The target is ferrous iron transport protein A from Myxococcia.

Target sequence: MTVRLVDCRKGDRVRIVRLDAGHGASLQLIHLGLDVGHTVEVLQRSPLHGPVLVSHDGTEVAIGHGLAEKILVEKE

Starting nanobody, numbered sequentially along its chain: QVQLQESGGGLVQAGGSLRLSCKASGIISSFDFLTWYRQAPGKERELVALINSRDRTFTVDSVKGRFTISRDNVQNTVYLEMNNLKPEDTAVYYCNAARDDSAFAYWGQGTQVTVSS

In silico complex, binder last:
């Protein structure tokens, strides 16, 4: 089942299946190791439509809420 | 890329106060969120407080009423005012600046806060 990263909960381990972001944002995510096929763990959802904090391979990344809406994932 | 430098940590007795600063190399008003996180030894990094571009704030329940986040857009500095500190507040504190349409993974050295009983 494919869901948006913003709809995941703390502790979810998810695999990125699609990036619906524009070219620049997609390249930024790839540069941070967040590409299609990679698994992340959701560490924190922030209130006020704040960033989603995820962990990828031991690296913590804060992802803007609007960008996280465009990252589609599947639960593992 | 904006660079962020945390400062203001130190050793303080329980009940004491500290003000943390986070100085940015760029314009902080261009970010949608400014955030303080903390990480205690052996634990995951956790949200402490955030402030959005409209000065709406959130603090986690464990520090609500004790910590206040604020910013100075002229000095490009984010603050965390910490009052009535407790030993469980001991951690390295990190600031972060985020745009709604971007991601950020730089987590400088942070500033150590140690609260003794």
């Amino acid at each position: 089942m494919t869901v948006r990263l913003v709809d995941c909960r703390k502790g979810d381990r998810v695999r990125i299946v699609r990036l619906d972001a524009g070219h620049g944002a997609s390249l930024q995510l790839i540069h941070l190791g967040l590409d299609v096929g990679h698994t992340v763990e959701v560490l924190q959802r922030s209130p006020l439509h704040g960033p989603v904090l995820v962990s990828h391979d031991g690296t913590e990344v804060a992802i803007g809420h609007g960008l996280a809406e465009k990252i589609l994932v599947e639960k593992e | 890329q904006v660079q962020l430098q945390e400062s203001g940590g130190g050793l303080v007795q329980a009940g004491g106060s500290l003000r943390l600063s986070c100085k940015a190399s760029g314009i902080i008003s261009s970010f949608d969120f400014l955030t303080w996180y903390r990480q205690a030894p052996g634990k995951e990094r956790e949200l402490v407080a955030l402030i959005n571009s409209r000065d709406r704030t959130f603090t986690v329940d464990s520090v609500k009423g004790r910590f206040t986040i604020s910013r100075d857009n002229v000095q490009n500095t984010v603050y965390l005012e910490m009052n009535n500190l407790k030993p469980e507040d001991t951690a390295v504190y990190y600031c972060n600046a985020a745009r709604d349409d971007s991601a950020f993974a730089y987590w400088g050295q942070g500033t150590q806060v140690t609260v003794s009983s």

No experimental measurements were used, so all structures and binding effects described here are computational predictions.

The first mutant carried F58D in the nanobody's CDR2, where Phe58 had packed against the target's Pro47. Predicted affinity increased, and this mutant became the parent, the design on which further mutations were made. Asp58 lay against both Pro47 and Leu48 of the target loop, and the binder's Leu50 also reached Pro47. No salt bridge appeared, so the shorter side chain may simply have let this loop settle more comfortably.

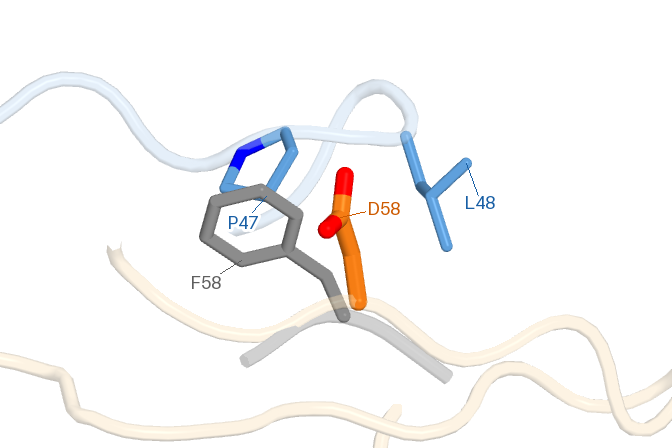
F58D beside the target's Pro47 and Leu48, with the old side chain in gray, the new one in orange and target residues in blue. Each close-up shows one of several predicted models, with close polar atoms joined by dashes; the discussion ignores those that don't recur across predictions.

In CDR3, A105S added a hydroxyl to an alanine that had rested on the target's Val61. Computed binding went down. Ser105 only grazed target Ala62, while the binder lost the backbone hydrogen bond from Phe104 to Ala62 and the salt bridge from Arg45 to target Glu60. A polar group probably suited the hydrophobic valine less well than a plain methyl.

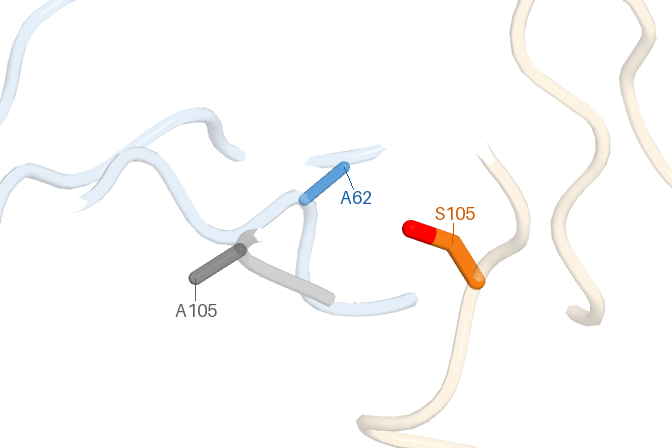
A105S near the target's Ala62, with the old binder laid onto the new pose.

F104W enlarged the neighboring aromatic residue, whose contact had been that backbone hydrogen bond to the target's Ala62. Predicted binding was about the same, and the parent was kept. Trp104 made the same bond and nothing more, so the larger ring apparently had little to add.

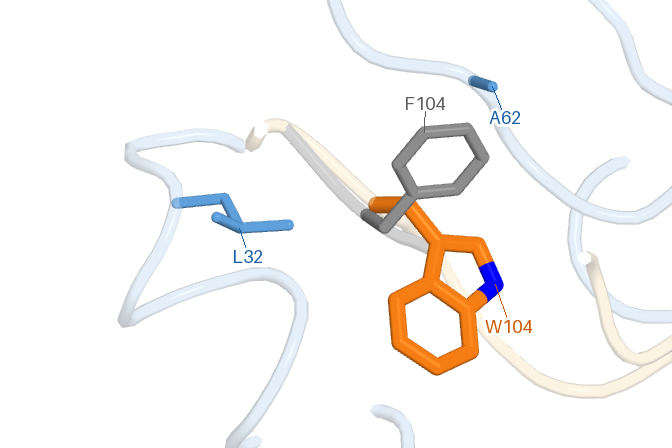
F104W with the target's Leu32 and Ala62.

N52D placed a negative charge in CDR2, at an asparagine with no consistent target contact. Predicted affinity was essentially unchanged, and the mutation was not retained. Asp52 just brushed the target's Leu48, which suggested a position too peripheral for the charge to matter.

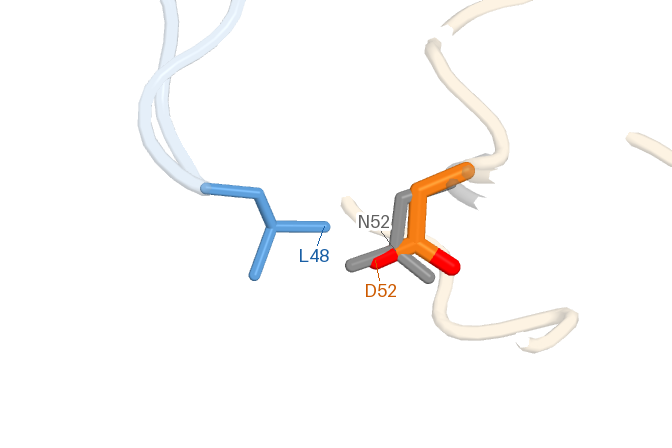
N52D near the target's Leu48.

The next mutant combined F33Y in CDR1 with F104N in CDR3. Phe33 had lain across the target loop from Leu48 to Pro51, and Phe104 had bonded to Ala62 through its backbone. This mutant was expected to be a stronger binder and became the parent. Tyr33 packed on target His49, Gly50 and Pro51 and added a hydrogen bond to the His49 backbone, while Asn104 preserved the bond to Ala62. The binder's Leu47 also gained packing on target Gln44, Ser46 and Pro47. The new hydrogen bond was a plausible contributor, but this comparison could not separate the two mutations.

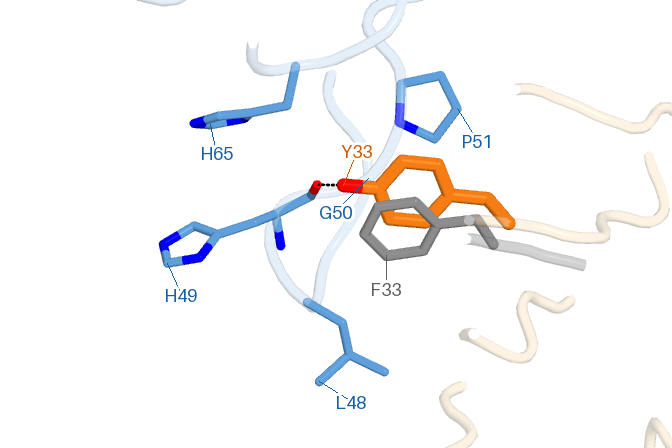
F33Y with the target's Leu48, His49, Gly50, Pro51 and His65.

Y33L exchanged that tyrosine, with its bond to target His49 and its packing along the loop, for an aliphatic side chain. Computed binding went down sharply. The complex could no longer be modelled with confidence, so no new contacts could be assigned. Leucine has neither a flat ring nor a hydroxyl, and hydrophobicity alone seemed insufficient here.

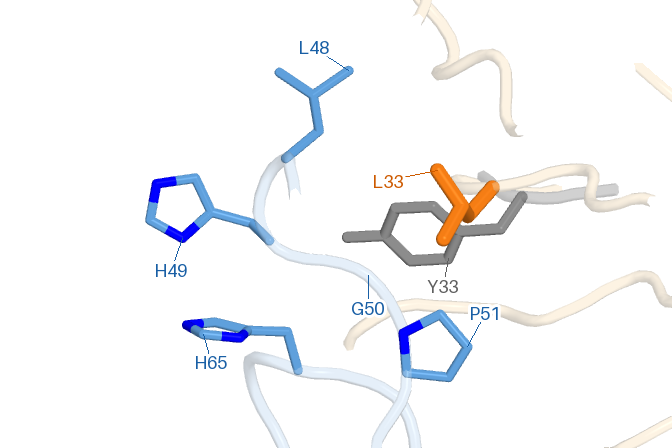
Y33L with the target's Leu48 to Pro51 and His65.

T57I changed a CDR2 threonine that had only skimmed the target's Leu48. Predicted binding held steady, and the parent stayed in place. Ile57 touched Leu48 just as lightly, probably lying too far out for its extra hydrocarbon to be buried.

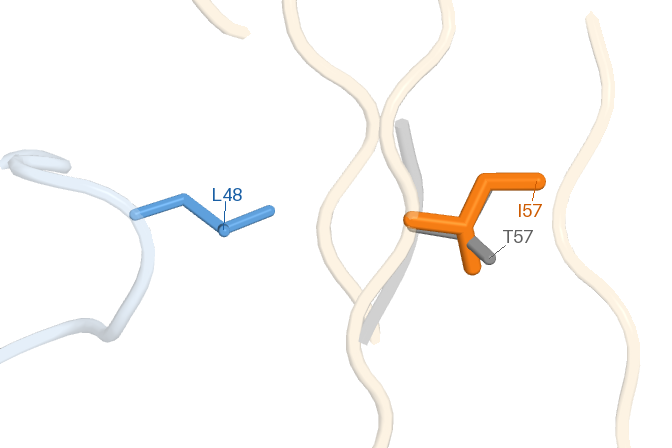
T57I near the target's Leu48.

A98V added two methyl groups to a CDR3 alanine that had scarcely reached the target's Pro51. Predicted affinity increased, and the mutation was carried forward. Val98 packed properly against the proline ring, and the other contacts were unchanged. The likely explanation was that a compact, nonpolar branch filled a small gap without displacing its neighbors.

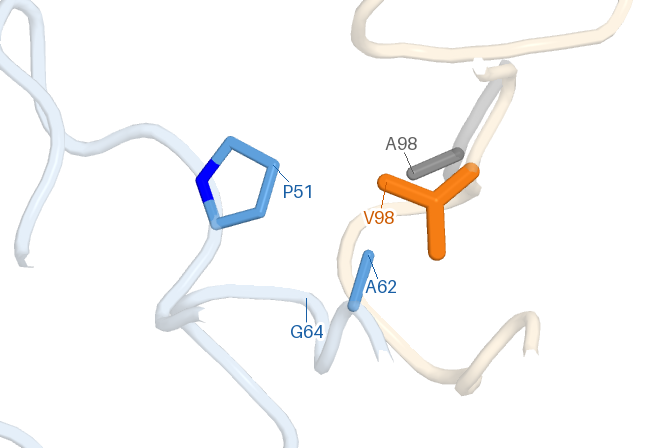
A98V with the target's Pro51, Ala62 and Gly64.

A103Y and A105N were then introduced together in CDR3. Ala103 had packed on the target's Ile63 and hydrogen-bonded through its backbone to Gln28, while Ala105 had rested on Val61. Predicted binding was much weaker. Tyr103 lay against Gln28, His31 and Leu32 of the target helix, and Asn105 packed on Ala62 and bonded to its backbone. The alanines' original contacts disappeared, as did the backbone bond from the binder's Ser102 to target Gly64. The larger residues probably pushed CDR3 out of position, although their separate shares were unknown.

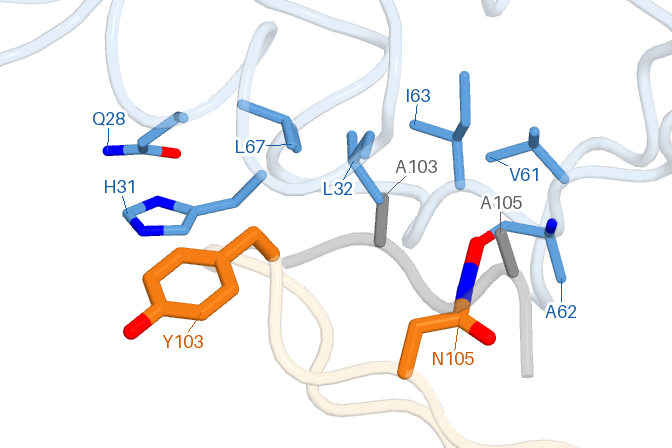
A103Y and A105N with the target's Gln28, His31, Leu32, Val61, Ala62, Ile63 and Leu67.

N104P put a proline where asparagine had made the backbone hydrogen bond to the target's Ala62. The mutant was expected to be a weaker binder. Pro104 made only a glancing contact with target His31, and both the Ala62 bond and the bond from binder Ser102 to target Gly64 were lost. Proline lacks an amide hydrogen and restricts the backbone, either of which could have disrupted pairing with the target strand.

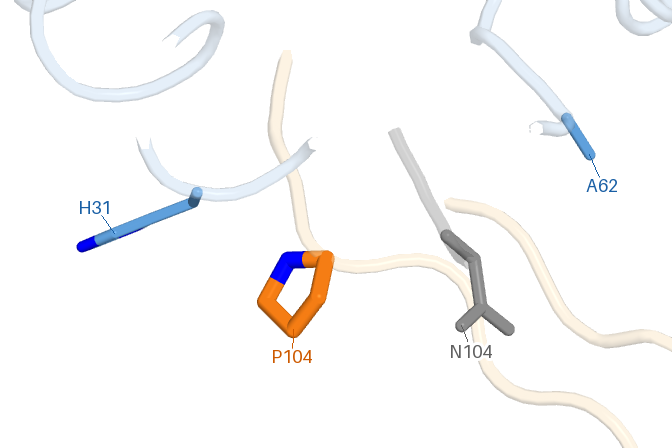
N104P with the target's His31 and Ala62.

R56N removed a positive charge from CDR2, where Arg56 had been in marginal contact with the target's Leu48. Computed binding hardly moved, and the mutation was set aside. Asn56 remained equally marginal, as might be expected at the rim of the interface.

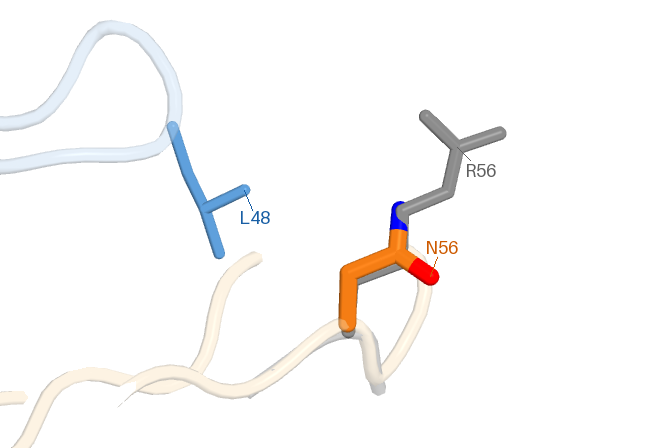
R56N near the target's Leu48.

L50V shortened a CDR2 leucine that had packed against the target's Leu48. Predicted affinity remained similar, so the parent kept its leucine. Val50 contacted both Pro47 and Leu48, and the binder's Thr35 reached target Pro51. Either aliphatic side chain seemed adequate, and the additional contacts brought no evident benefit.

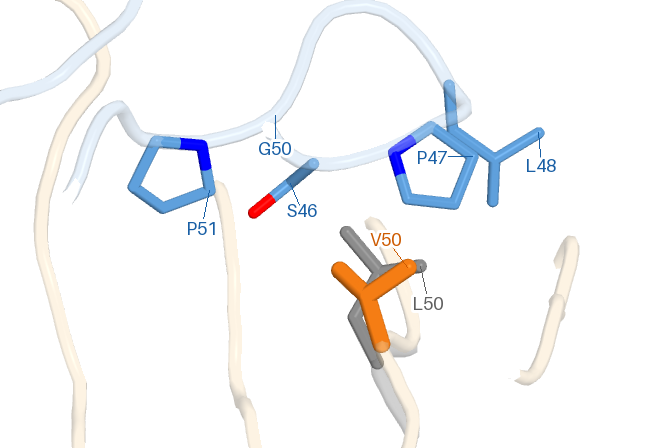
L50V with the target's Ser46, Pro47, Leu48, Gly50 and Pro51.

A103W, made on its own, replaced the alanine that had touched the target's Ile63 and bonded to Gln28. Predicted affinity decreased. Trp103 spread over target Gln28, Leu29, Leu32, Val61, Ile63 and Leu67, but the backbone hydrogen bond to Gln28 was gone. Although this largely hydrophobic patch looked well matched to an indole, accommodating the ring may have cost the close approach that alanine allowed.

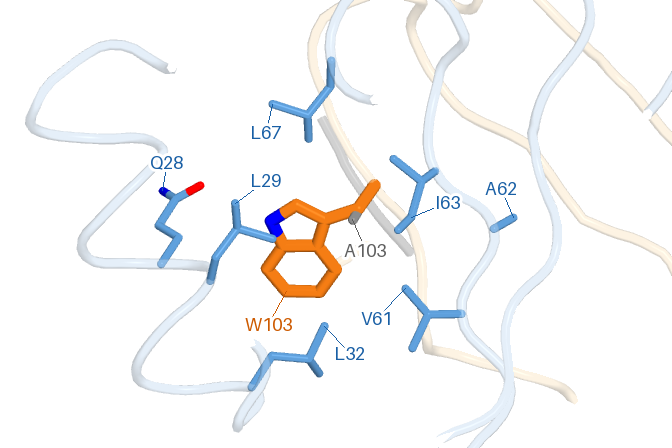
A103W among the target's Gln28, Leu29, Leu32, Val61, Ala62, Ile63 and Leu67.

Another CDR3 mutant paired D100E with D101P. Asp100 had made backbone hydrogen bonds to the target's Gly66 and Leu67, plus a side-chain bond to the Gly66 backbone, whereas Asp101 had only brushed Ala25 and Leu67. Computed binding dropped steeply. Glu100 packed on target Gly64 and bonded to the backbone of His65 and Gly66, and Pro101 grazed Gln28. However, the backbone-to-backbone bonds at position 100 vanished, along with those from binder Ser102 to Gly64 and from Ala103 to Gln28. The longer acid, the rigid proline or both may have reshaped the loop.

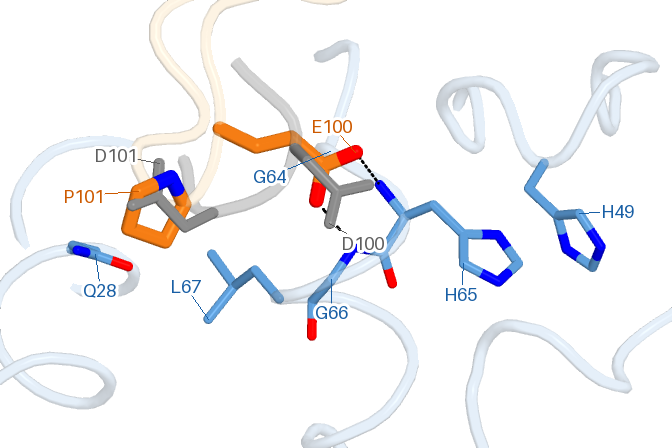
D100E and D101P with the target's Gln28, His49 and Gly64 to Leu67.

D100G removed the side chain from the same aspartate, which had held the target's Gly66 and Leu67. Predicted binding was weaker. Gly100 retained both backbone bonds but could not supply the side-chain bond to Gly66. A short carboxylate is well suited to accepting hydrogen bonds from exposed amides at the start of a helix, and that role probably mattered here. Glycine may also have loosened the loop.

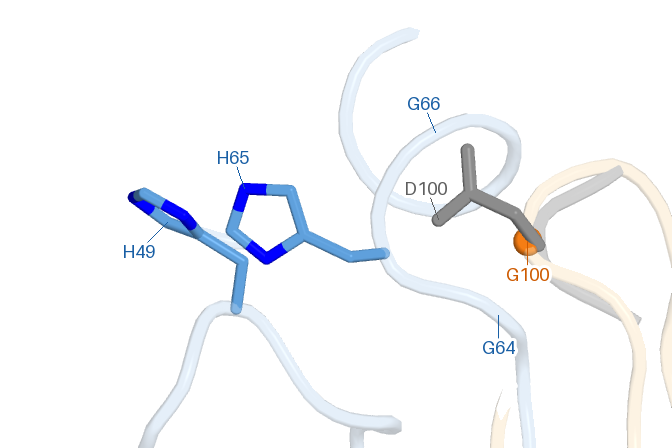
D100G with the target's His49, Gly64, His65 and Gly66.

N104F restored the starting phenylalanine in place of the asparagine that had paired with the target's Ala62. Computed binding went down. Phe104 packed on target Leu32 and lost the Ala62 bond, and the binder's Ala105 left target Val61. This indicated that asparagine was useful in its own right in this parent. Phenylalanine and tryptophan had both kept the Ala62 bond earlier, so the effect of a ring apparently depended on the surrounding residues.

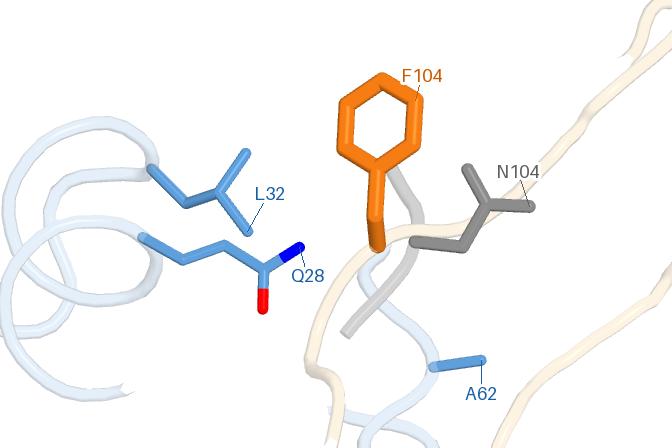
N104F with the target's Gln28, Leu32 and Ala62.

Y33F and L50D altered two residues facing the same target loop. Tyr33 had packed on His49 to Pro51 and bonded to the His49 backbone, and Leu50 had packed on Leu48. The mutant was expected to bind more weakly. Phe33 kept the packing without the hydrogen bond, Asp50 found no stable partner, and the binder's Asp58 lost contact with target Pro47. Removing the hydroxyl and placing a charge beside a leucine were both plausible costs, but neither was tested alone.

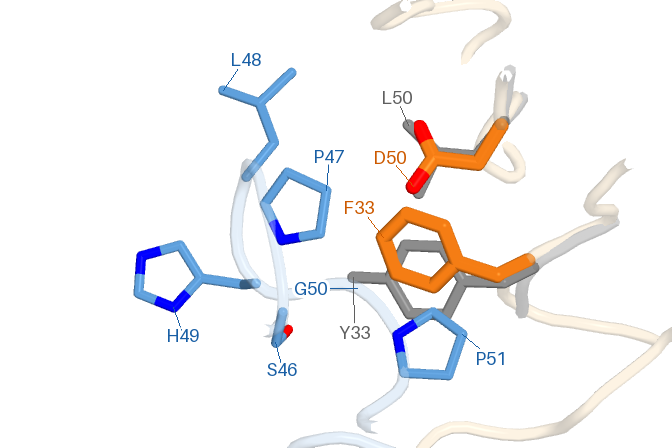
Y33F and L50D with the target loop region from Ser46 to Pro51.

V98Q substituted a longer, polar side chain for the valine that had packed on the target's Pro51. Predicted affinity decreased markedly. Gln98 still touched Pro51, and it also packed on target Ala62 and bonded to its backbone. Meanwhile, the binder's framework lost packing, from Arg45 to target Leu53 and Glu60 and from Leu47 to Gln44. Glutamine was probably too long or too polar for a space that valine fitted, shifting the nanobody on the target.

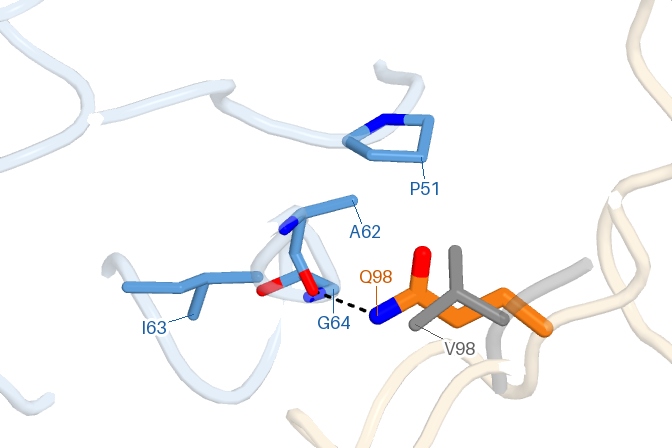
V98Q with the target's Pro51, Ala62, Ile63 and Gly64.

The best design overall was the parent carrying F33Y, F58D, A98V and F104N. It was expected to be a much stronger binder than the starting nanobody, and its interface was modelled with confidence.

Its sequence: QVQLQESGGGLVQAGGSLRLSCKASGIISSFDYLTWYRQAPGKERELVALINSRDRTDTVDSVKGRFTISRDNVQNTVYLEMNNLKPEDTAVYYCNAVRDDSANAYWGQGTQVTVSS

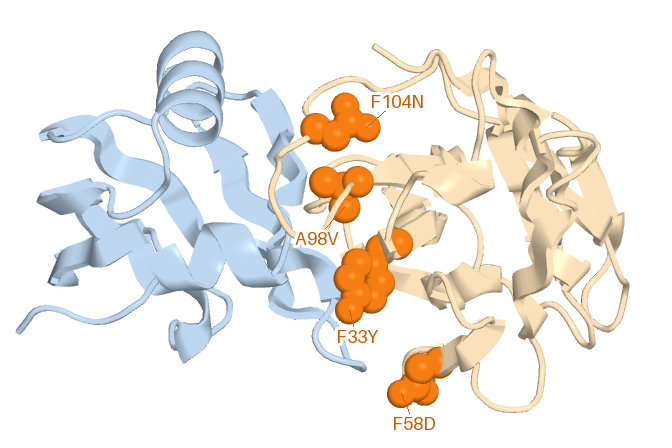
The whole final complex, with the target in pale blue, the binder in pale orange and the side chains that differ from the start as orange spheres.

The predictions favored a binder whose CDR3 backbone ran closely along the target, with Asp100 bonding to target Gly66 and Leu67, Ser102 to Gly64, Ala103 to Gln28 and Asn104 to Ala62. The preferred side chains were compact: valine at binder position 98 against target Pro51, aspartate at 100, asparagine at 104, and alanines at 103 and 105 against target Ile63 and Val61.

At the target loop from Pro47 to Pro51, the models favored tyrosine at binder position 33, leucine or valine at 50, and aspartate over phenylalanine at 58. Binder positions 52, 56 and 57 were indifferent to the substitutions tried. The framework residues Tyr37, Arg45, Leu47 and Trp107 supported the interface around target Gln44, Leu53 and Glu60, but were never mutated, so their preferences remained untested.

The predictions argued against losing the ring at binder position 33 or the aspartate at 100, against bulk at 103, against proline or phenylalanine at 104, and against polar replacements at 98 or 105. New contacts generally did not compensate for disturbing the backbone hydrogen bonds and close packing already in place.